Interviewer: The target is a PRC-barrel domain-containing protein from Cytophagales: MSSPVLRRLRDLPSFELVASDPDPRGWTVRGSDGQALGTVYELLADPVSQQILYLDVLLESGLPGVPAPLPHTEQRILLPLAAVHLDTEGSSVFVTALNRETVHAYPPFIDFMLPPEFEAEMREKLGMSS

The starting nanobody is: QVQLVESGGGVVQPGRSLRLSCAASGFAFSNYLVGWYRQAPGKQRELVARIGSRLSLVNYADSVKGRFTISRDNSKNTMYLQMNSLKPEDTAVYYCAAIYYSYDPPNLEYWGQGTQVTVSS

Computed backbone of the complex, before any changes:
């Protein structure tokens, strides 16, 4: 079973975002209720297909059901680019499948070496068809 | 039927500009990695520039970086290459290509017929 090779865009210096496209790094991620869930920290790409696949999102502190992070740790999630809407005028990313009350059940992003079932769990929590 | 049709080639003096277009039909253009390749006489075909879909990542050959700009318009199924500050070394047949990377081989590749670009004084 093949999985994409995931690299941070910062680690791919030969690749650039087109200047006319939005760069959502630093944008606020908002759920179904319009409330903030976190901030886009990084973009993850597959250098073989030259596609951005995920937003790497740093969750806000204090979200219901999300434990306080240990010192020097962060709570992060991956959102498939296909599962979000980019609002350039508002510098916001909308993920309608999640909100502040449900994001705690979404799988955390811990390591670039993703378990084989990780994508399936993300898709299930986002209500995406396989 | 899959088609990629290049246009915009020609003969120009060094330092001038050309804009190439590649019109695509017959496949889901927005899902493909698309790009320009060139082949000079006696040389192997080489990558010039490639551009991904949605949040488009671009990749350029070192020899053209800063002078050439690739773009795509998925609503028109068209890809462009703006070539500024042309040099005689840029003389080649330029091909557009569309590539769908499959983790279960083979990948799908479609190629245009090519358009000649000649840079000479």
């Amino acid at each position: 079973m093949s999985s994409p090779v995931l690299r941070r865009l910062r680690d791919l210096p030969s690749f650039e975002l087109v200047a006319s496209d939005p760069d959502p790094r630093g944008w606020t991620v908002r759920g179904s209720d319009g409330q903030a869930l976190g901030t886009v920290y990084e973009l993850l790409a597959d250098p073989v297909s030259q596609q951005i696949l995920y937003l790497d999102v740093l969750l806000e502190s204090g979200l219901p059901g999300v434990p306080a992070p240990l010192p020097h740790t962060e709570q992060r999630i991956l959102l498939p680019l296909a599962a979000v809407h980019l609002d350039t005028e508002g510098s916001s990313v909308f993920v309608t499948a999640l909100n502040r009350e449900t994001v705690h059940a979404y799988p955390p992003f811990i390591d670039f070496m993703l378990p084989p079932e990780f994508e399936a769990e993300m898709r299930e929590k986002l209500g995406m068809s396989s | 039927q899959v088609q990629l049709v290049e246009s915009g080639g020609g003969v120009v003096q060094p330092g001038r500009s050309l804009r190439l277009s590649c019109a695509a039909s017959g496949f889901a253009f927005s899902n493909y990695l698309v790009g320009w390749y060139r082949q000079a006489p006696g040389k192997q075909r080489e990558l010039v520039a490639r551009i991904g879909s949605r949040l488009s990542l671009v990749n350029y050959a070192d020899s053209v970086k800063g002078r050439f700009t690739i773009s795509r318009d998925n609503s028109k199924n068209t890809m462009y290459l703006q070539m500024n500050s042309l040099k005689p070394e840029d003389t080649a047949v330029y091909y557009c290509a569309a590539i769908y990377y499959s983790y279960d081989p083979p990948n799908l590749e479609y190629w245009g017929q090519g358009t000649q670009v000649t840079v000479s004084s």

Designer: All structures and outcomes here come from computation, not experiment.

Interviewer: Numbering each chain sequentially, binder G52 in CDR2 only grazes target Q50. Does G52S weaken or strengthen the predicted grip?

Designer: It strengthens it in the model, and this design becomes the incumbent, the best so far. Serine rests against target Q50 and hydrogen-bonds to its backbone, probably supplying an anchor that glycine lacks.

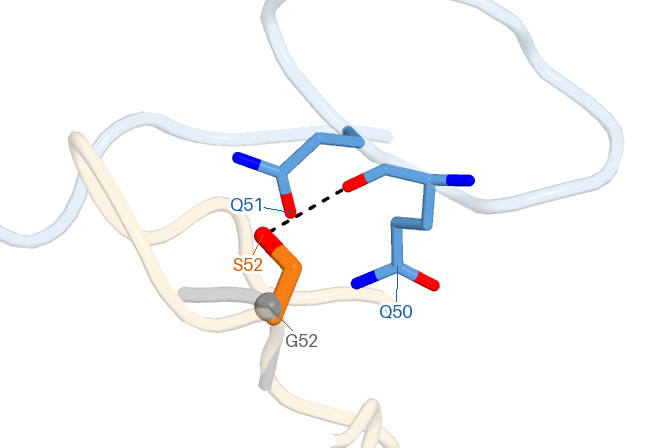
G52S beside target Q50 and Q51, with the old side chain gray, the new one orange and target residues blue. Dashes in these pictures mark polar contacts in a single prediction; the text goes by what most predictions agree on, which may be fewer bonds.

Interviewer: Binder V58 lies against target E16, and their backbones hydrogen-bond. Assume V58E is introduced. Is binding predicted to drop?

Designer: Yes, it is predicted to drop. Glutamate keeps the backbone bond and touches target V18, but sits near E16, where the two negative charges likely repel.

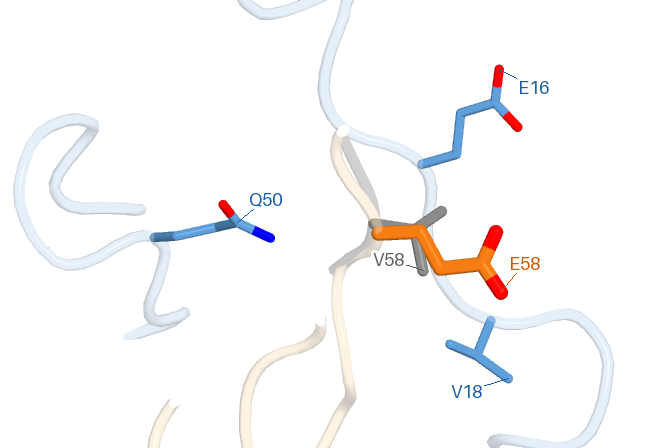
V58E with target E16, V18 and Q50.

Interviewer: Suppose S52F replaces the serine bonded to target Q50. What happens?

Designer: Predicted binding weakens sharply. The nanobody adopts another pose, with phenylalanine against target P108 and F118. Presumably the ring cannot fit where serine sits.

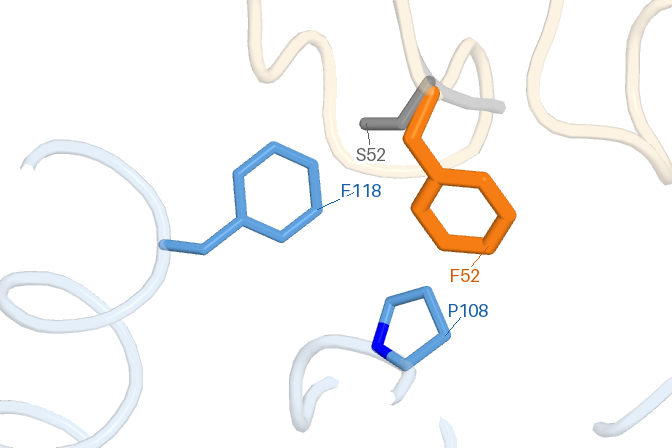
S52F with target P108 and F118, the old binder laid onto the new pose.

Interviewer: Binder R50 and S52 both hydrogen-bond to target Q50. Should R50T with S52E count as a gain-of-binding design?

Designer: No, a large loss is predicted, and no reliable pose emerges. Disrupting the bonds to target Q50 may be responsible, but neither edit can be blamed alone.

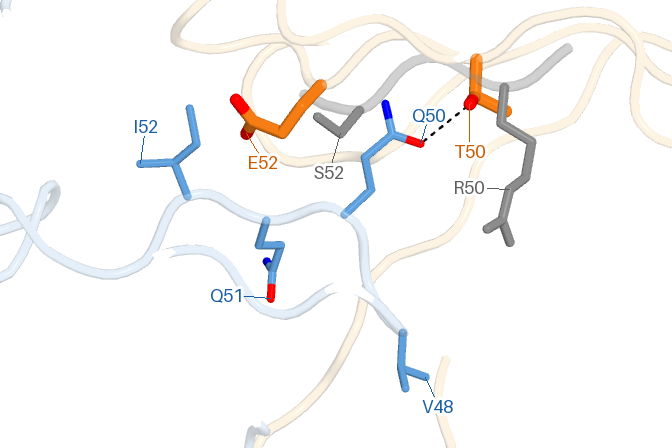
R50T and S52E with target V48, Q50, Q51 and I52.

Interviewer: Binder S53 brushes target Q51, while binder L57 nestles among target L9, F15, L17, Q50 and I52. Do S53T and L57V together weaken or strengthen the modelled grip?

Designer: They are predicted to weaken it greatly. Threonine still brushes Q51, but valine no longer reaches L9 or L17. That suggests an underfilled hydrophobic pocket, although the edits are not separated.

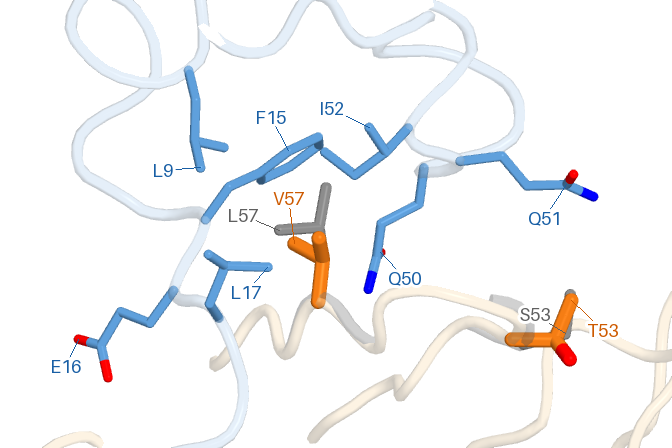
S53T and L57V with target L9, F15, L17 and Q51.

Interviewer: Assume L57M alone, in that same pocket. Is binding predicted to drop?

Designer: Yes, steeply. There is no dependable pose to explain why, but the pocket may prefer leucine's branched shape to flexible methionine.

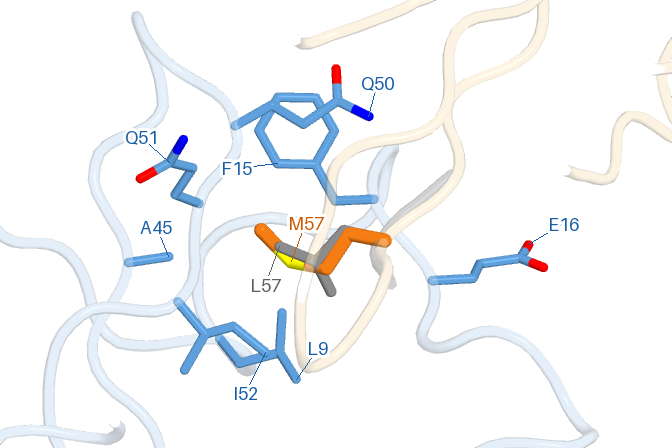
L57M with target L9, F15, Q50 and I52.

Interviewer: Binder N59 touches target F15, as binder L57 does. Suppose L57K and N59L come together. What happens?

Designer: Binding is expected to be far weaker, and the placement is uncertain. Burying lysine's charge among hydrophobic residues is a plausible cost, though the share due to N59L is unknown.

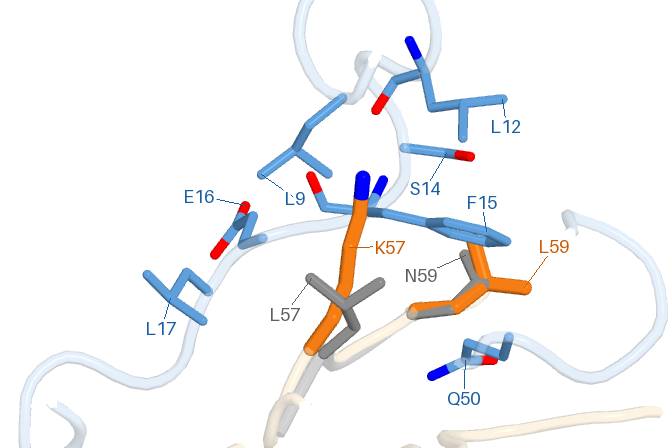
L57K and N59L laid onto the earlier design's pose, near target L9, S14, F15 and L17.

Interviewer: Should N59F alone, replacing that asparagine against target F15, count as a gain?

Designer: Yes, it gains predicted binding and joins G52S in the incumbent. Phenylalanine contacts target S14 and F15, probably covering more surface. In CDR3, binder Y103 also gains backbone bonding to target S2 and contact with S3, which may contribute.

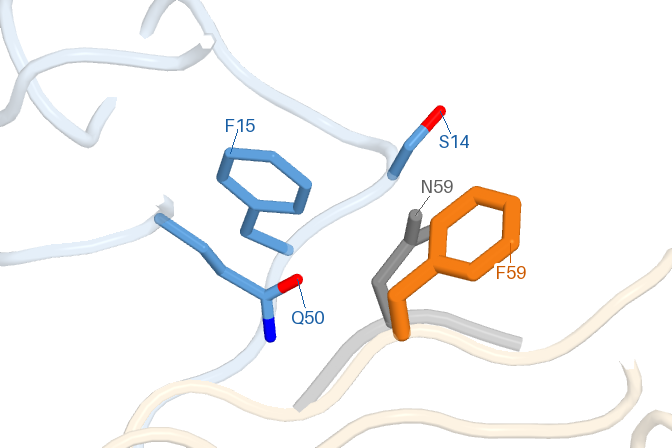
N59F with target S14, F15 and Q50.

Interviewer: Binder S56 pairs backbones with target V18 and hydrogen-bonds to target D21. Does S56L weaken or strengthen the predicted grip?

Designer: It weakens it greatly in the model. Leucine keeps the backbone bonds but puts hydrocarbon against the acidic D21, where serine offers a hydroxyl. That likely hurts, and binder S52 also loses its bond to target Q50.

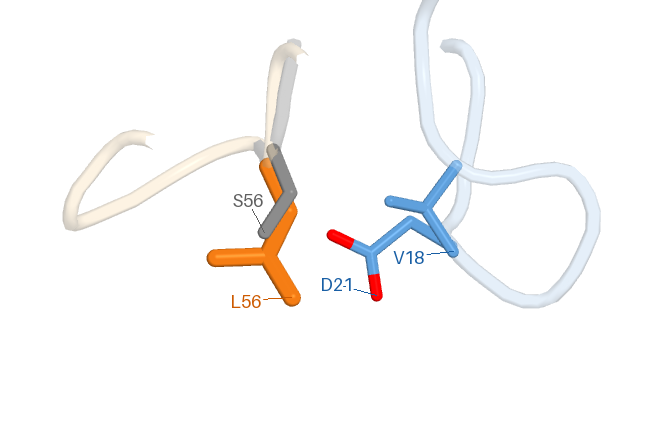
S56L with target V18 and D21.

Interviewer: Assume V58Y replaces the valine against target E16. Is binding predicted to drop?

Designer: Yes, by a lot. No trustworthy pose results, so I can only infer that tyrosine is too bulky where the two backbones meet.

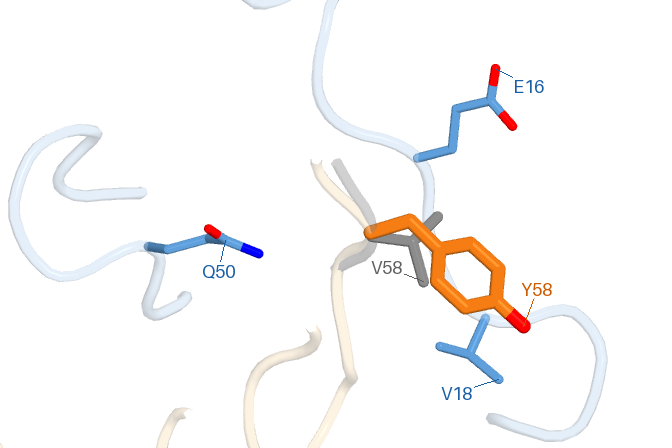
V58Y with target E16, V18 and Q50.

Interviewer: Suppose V58A replaces that valine, together with P105S at a CDR3 position lacking steady target contact. What happens?

Designer: Predicted binding improves, and both edits enter the incumbent. Alanine keeps the backbone bond to target E16, and the new serine finds no lasting partner. Binder framework residue Y60 now leans on E16, and binder Y101 bonds to target V48's backbone. A smaller residue at 58 may let the surfaces settle together, but neither edit is isolated.

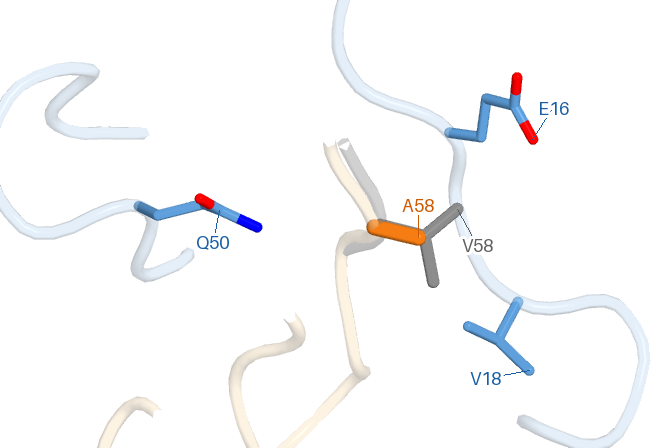
V58A with target E16, V18 and Q50.

Interviewer: Binder Y103 lies along target S2, S3 and P4, and hydrogen-bonds to S2, D46 and S49. Is Y103M a gain-of-binding edit?

Designer: No, it is predicted to be about neutral, so the incumbent stays. Methionine merely skims target M1, while binder S53 gains a backbone bond to target Q51. The contacts do not readily explain why losing so much costs so little.

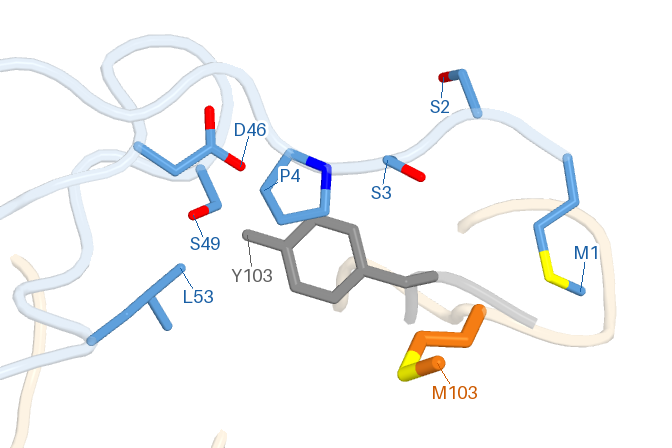
Y103M with target M1, S2, S3, P4, D46 and S49.

Interviewer: Binder A58 holds target E16 through its backbone alone. Does A58T weaken or strengthen the modelled grip?

Designer: Neither, the prediction is essentially unchanged, and alanine stays. Threonine adds a hydrogen bond to E16's backbone, but binder Y60 loses contact with that residue. The two effects may cancel.

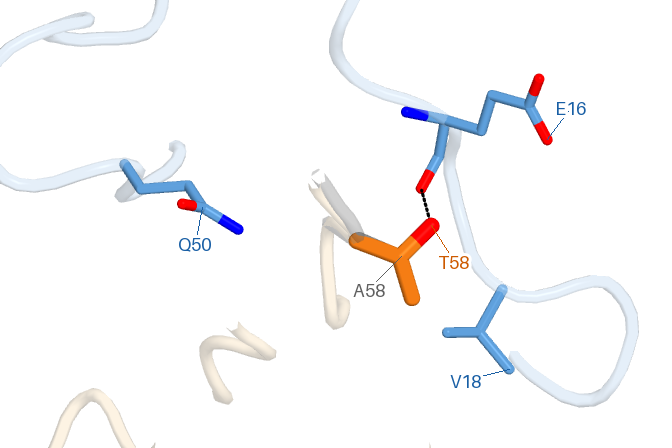
A58T with target E16, V18 and Q50.

Interviewer: In the incumbent, R54 lightly touches target I52, L81 and A82, and Y103 lies along the target's N-terminus. Assume R54L and Y103R together. Is binding predicted to drop?

Designer: No, it is predicted to stay about level, and neither edit is kept. Leucine's backbone bonds to target Q51, and arginine forms a salt bridge with target E119. These may offset losing tyrosine's contacts and binder Y101's bond to target V48.

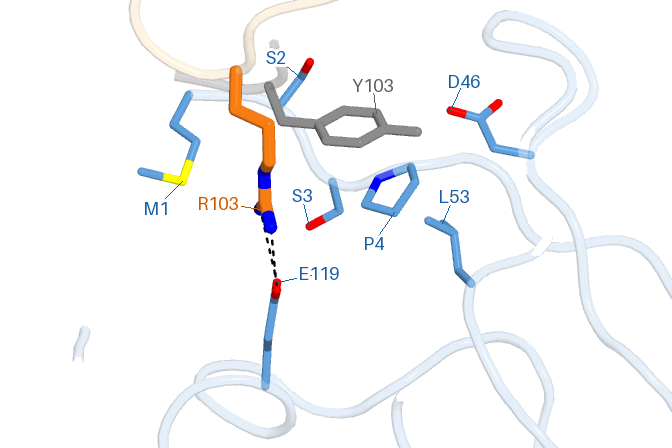
Y103R with target S2, P4, D46 and E119.

Interviewer: Suppose S56F replaces the serine bonded to target V18 and D21. What happens?

Designer: Predicted binding weakens. Phenylalanine rests on both residues and keeps the backbone bonds. As with leucine, the hydroxyl bond to D21 disappears, along with binder S52's bond to target Q50, suggesting that extra packing cannot replace them.

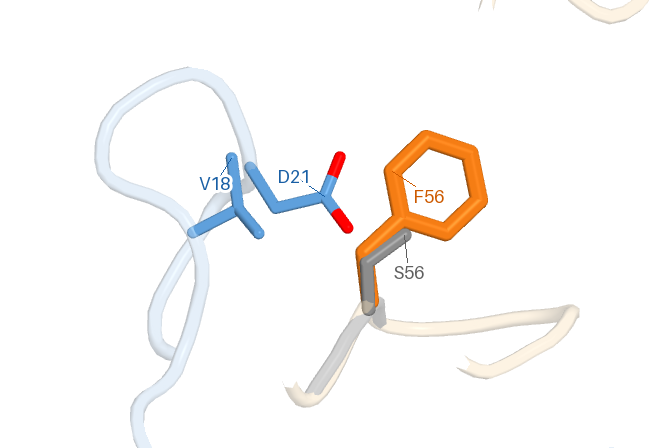
S56F with target V18 and D21.

Interviewer: Should Y103R alone, replacing the tyrosine bonded to target S2, D46 and S49, count as a gain?

Designer: No, computed binding is about neutral, so tyrosine stays. Arginine only grazes target M1 and E119 here, while the backbones of binder S53 and R54 bond to target Q51. The salt bridge therefore seems unnecessary for tolerating this edit.

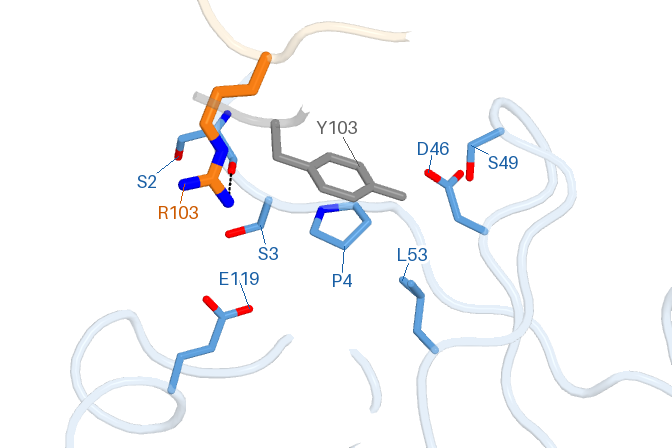
Y103R with target S2, D46, S49 and E119.

Interviewer: Which design comes out best overall?

Designer: The one carrying G52S, V58A, N59F and P105S. It is predicted to bind far better than the start, with a confidently modelled interface.

Its sequence is: QVQLVESGGGVVQPGRSLRLSCAASGFAFSNYLVGWYRQAPGKQRELVARISSRLSLAFYADSVKGRFTISRDNSKNTMYLQMNSLKPEDTAVYYCAAIYYSYDSPNLEYWGQGTQVTVSS

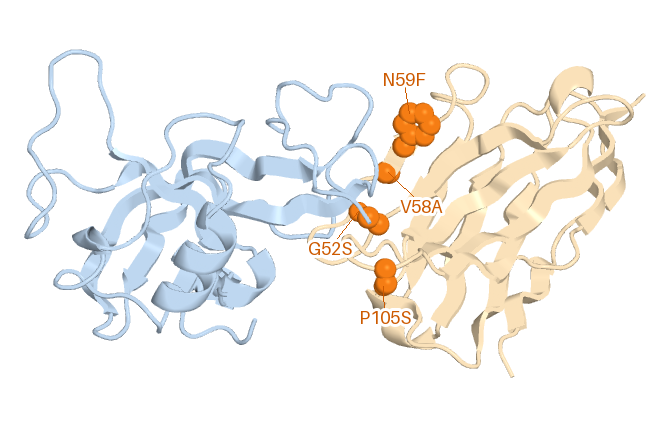
The whole final complex, target pale blue and binder pale orange, with side chains that differ from the start as orange spheres.

Interviewer: What does this target want from a binder?

Designer: The predictions favor an interface carried by CDR2, whose backbone pairs with target E16 and V18. Serines suit binder positions 52 and 56, bonding to target Q50 and D21 respectively. Leucine at 57 fills the pocket around target L9, F15 and L17, and phenylalanine at 59 covers target S14 and F15. Alanine or threonine suits binder position 58.

Binder R50 bonds to target Q50, binder L55 sits among target P22, P24, I52, L81 and L86, and binder Y101 meets target V48 and S49, though no design isolates their value. Binder position 103 accepts tyrosine, methionine or arginine.

On the binder, the predictions argue against bulky side chains at 52, 56 and 58, negative charge at 58, and replacing L57, even with another hydrophobic residue.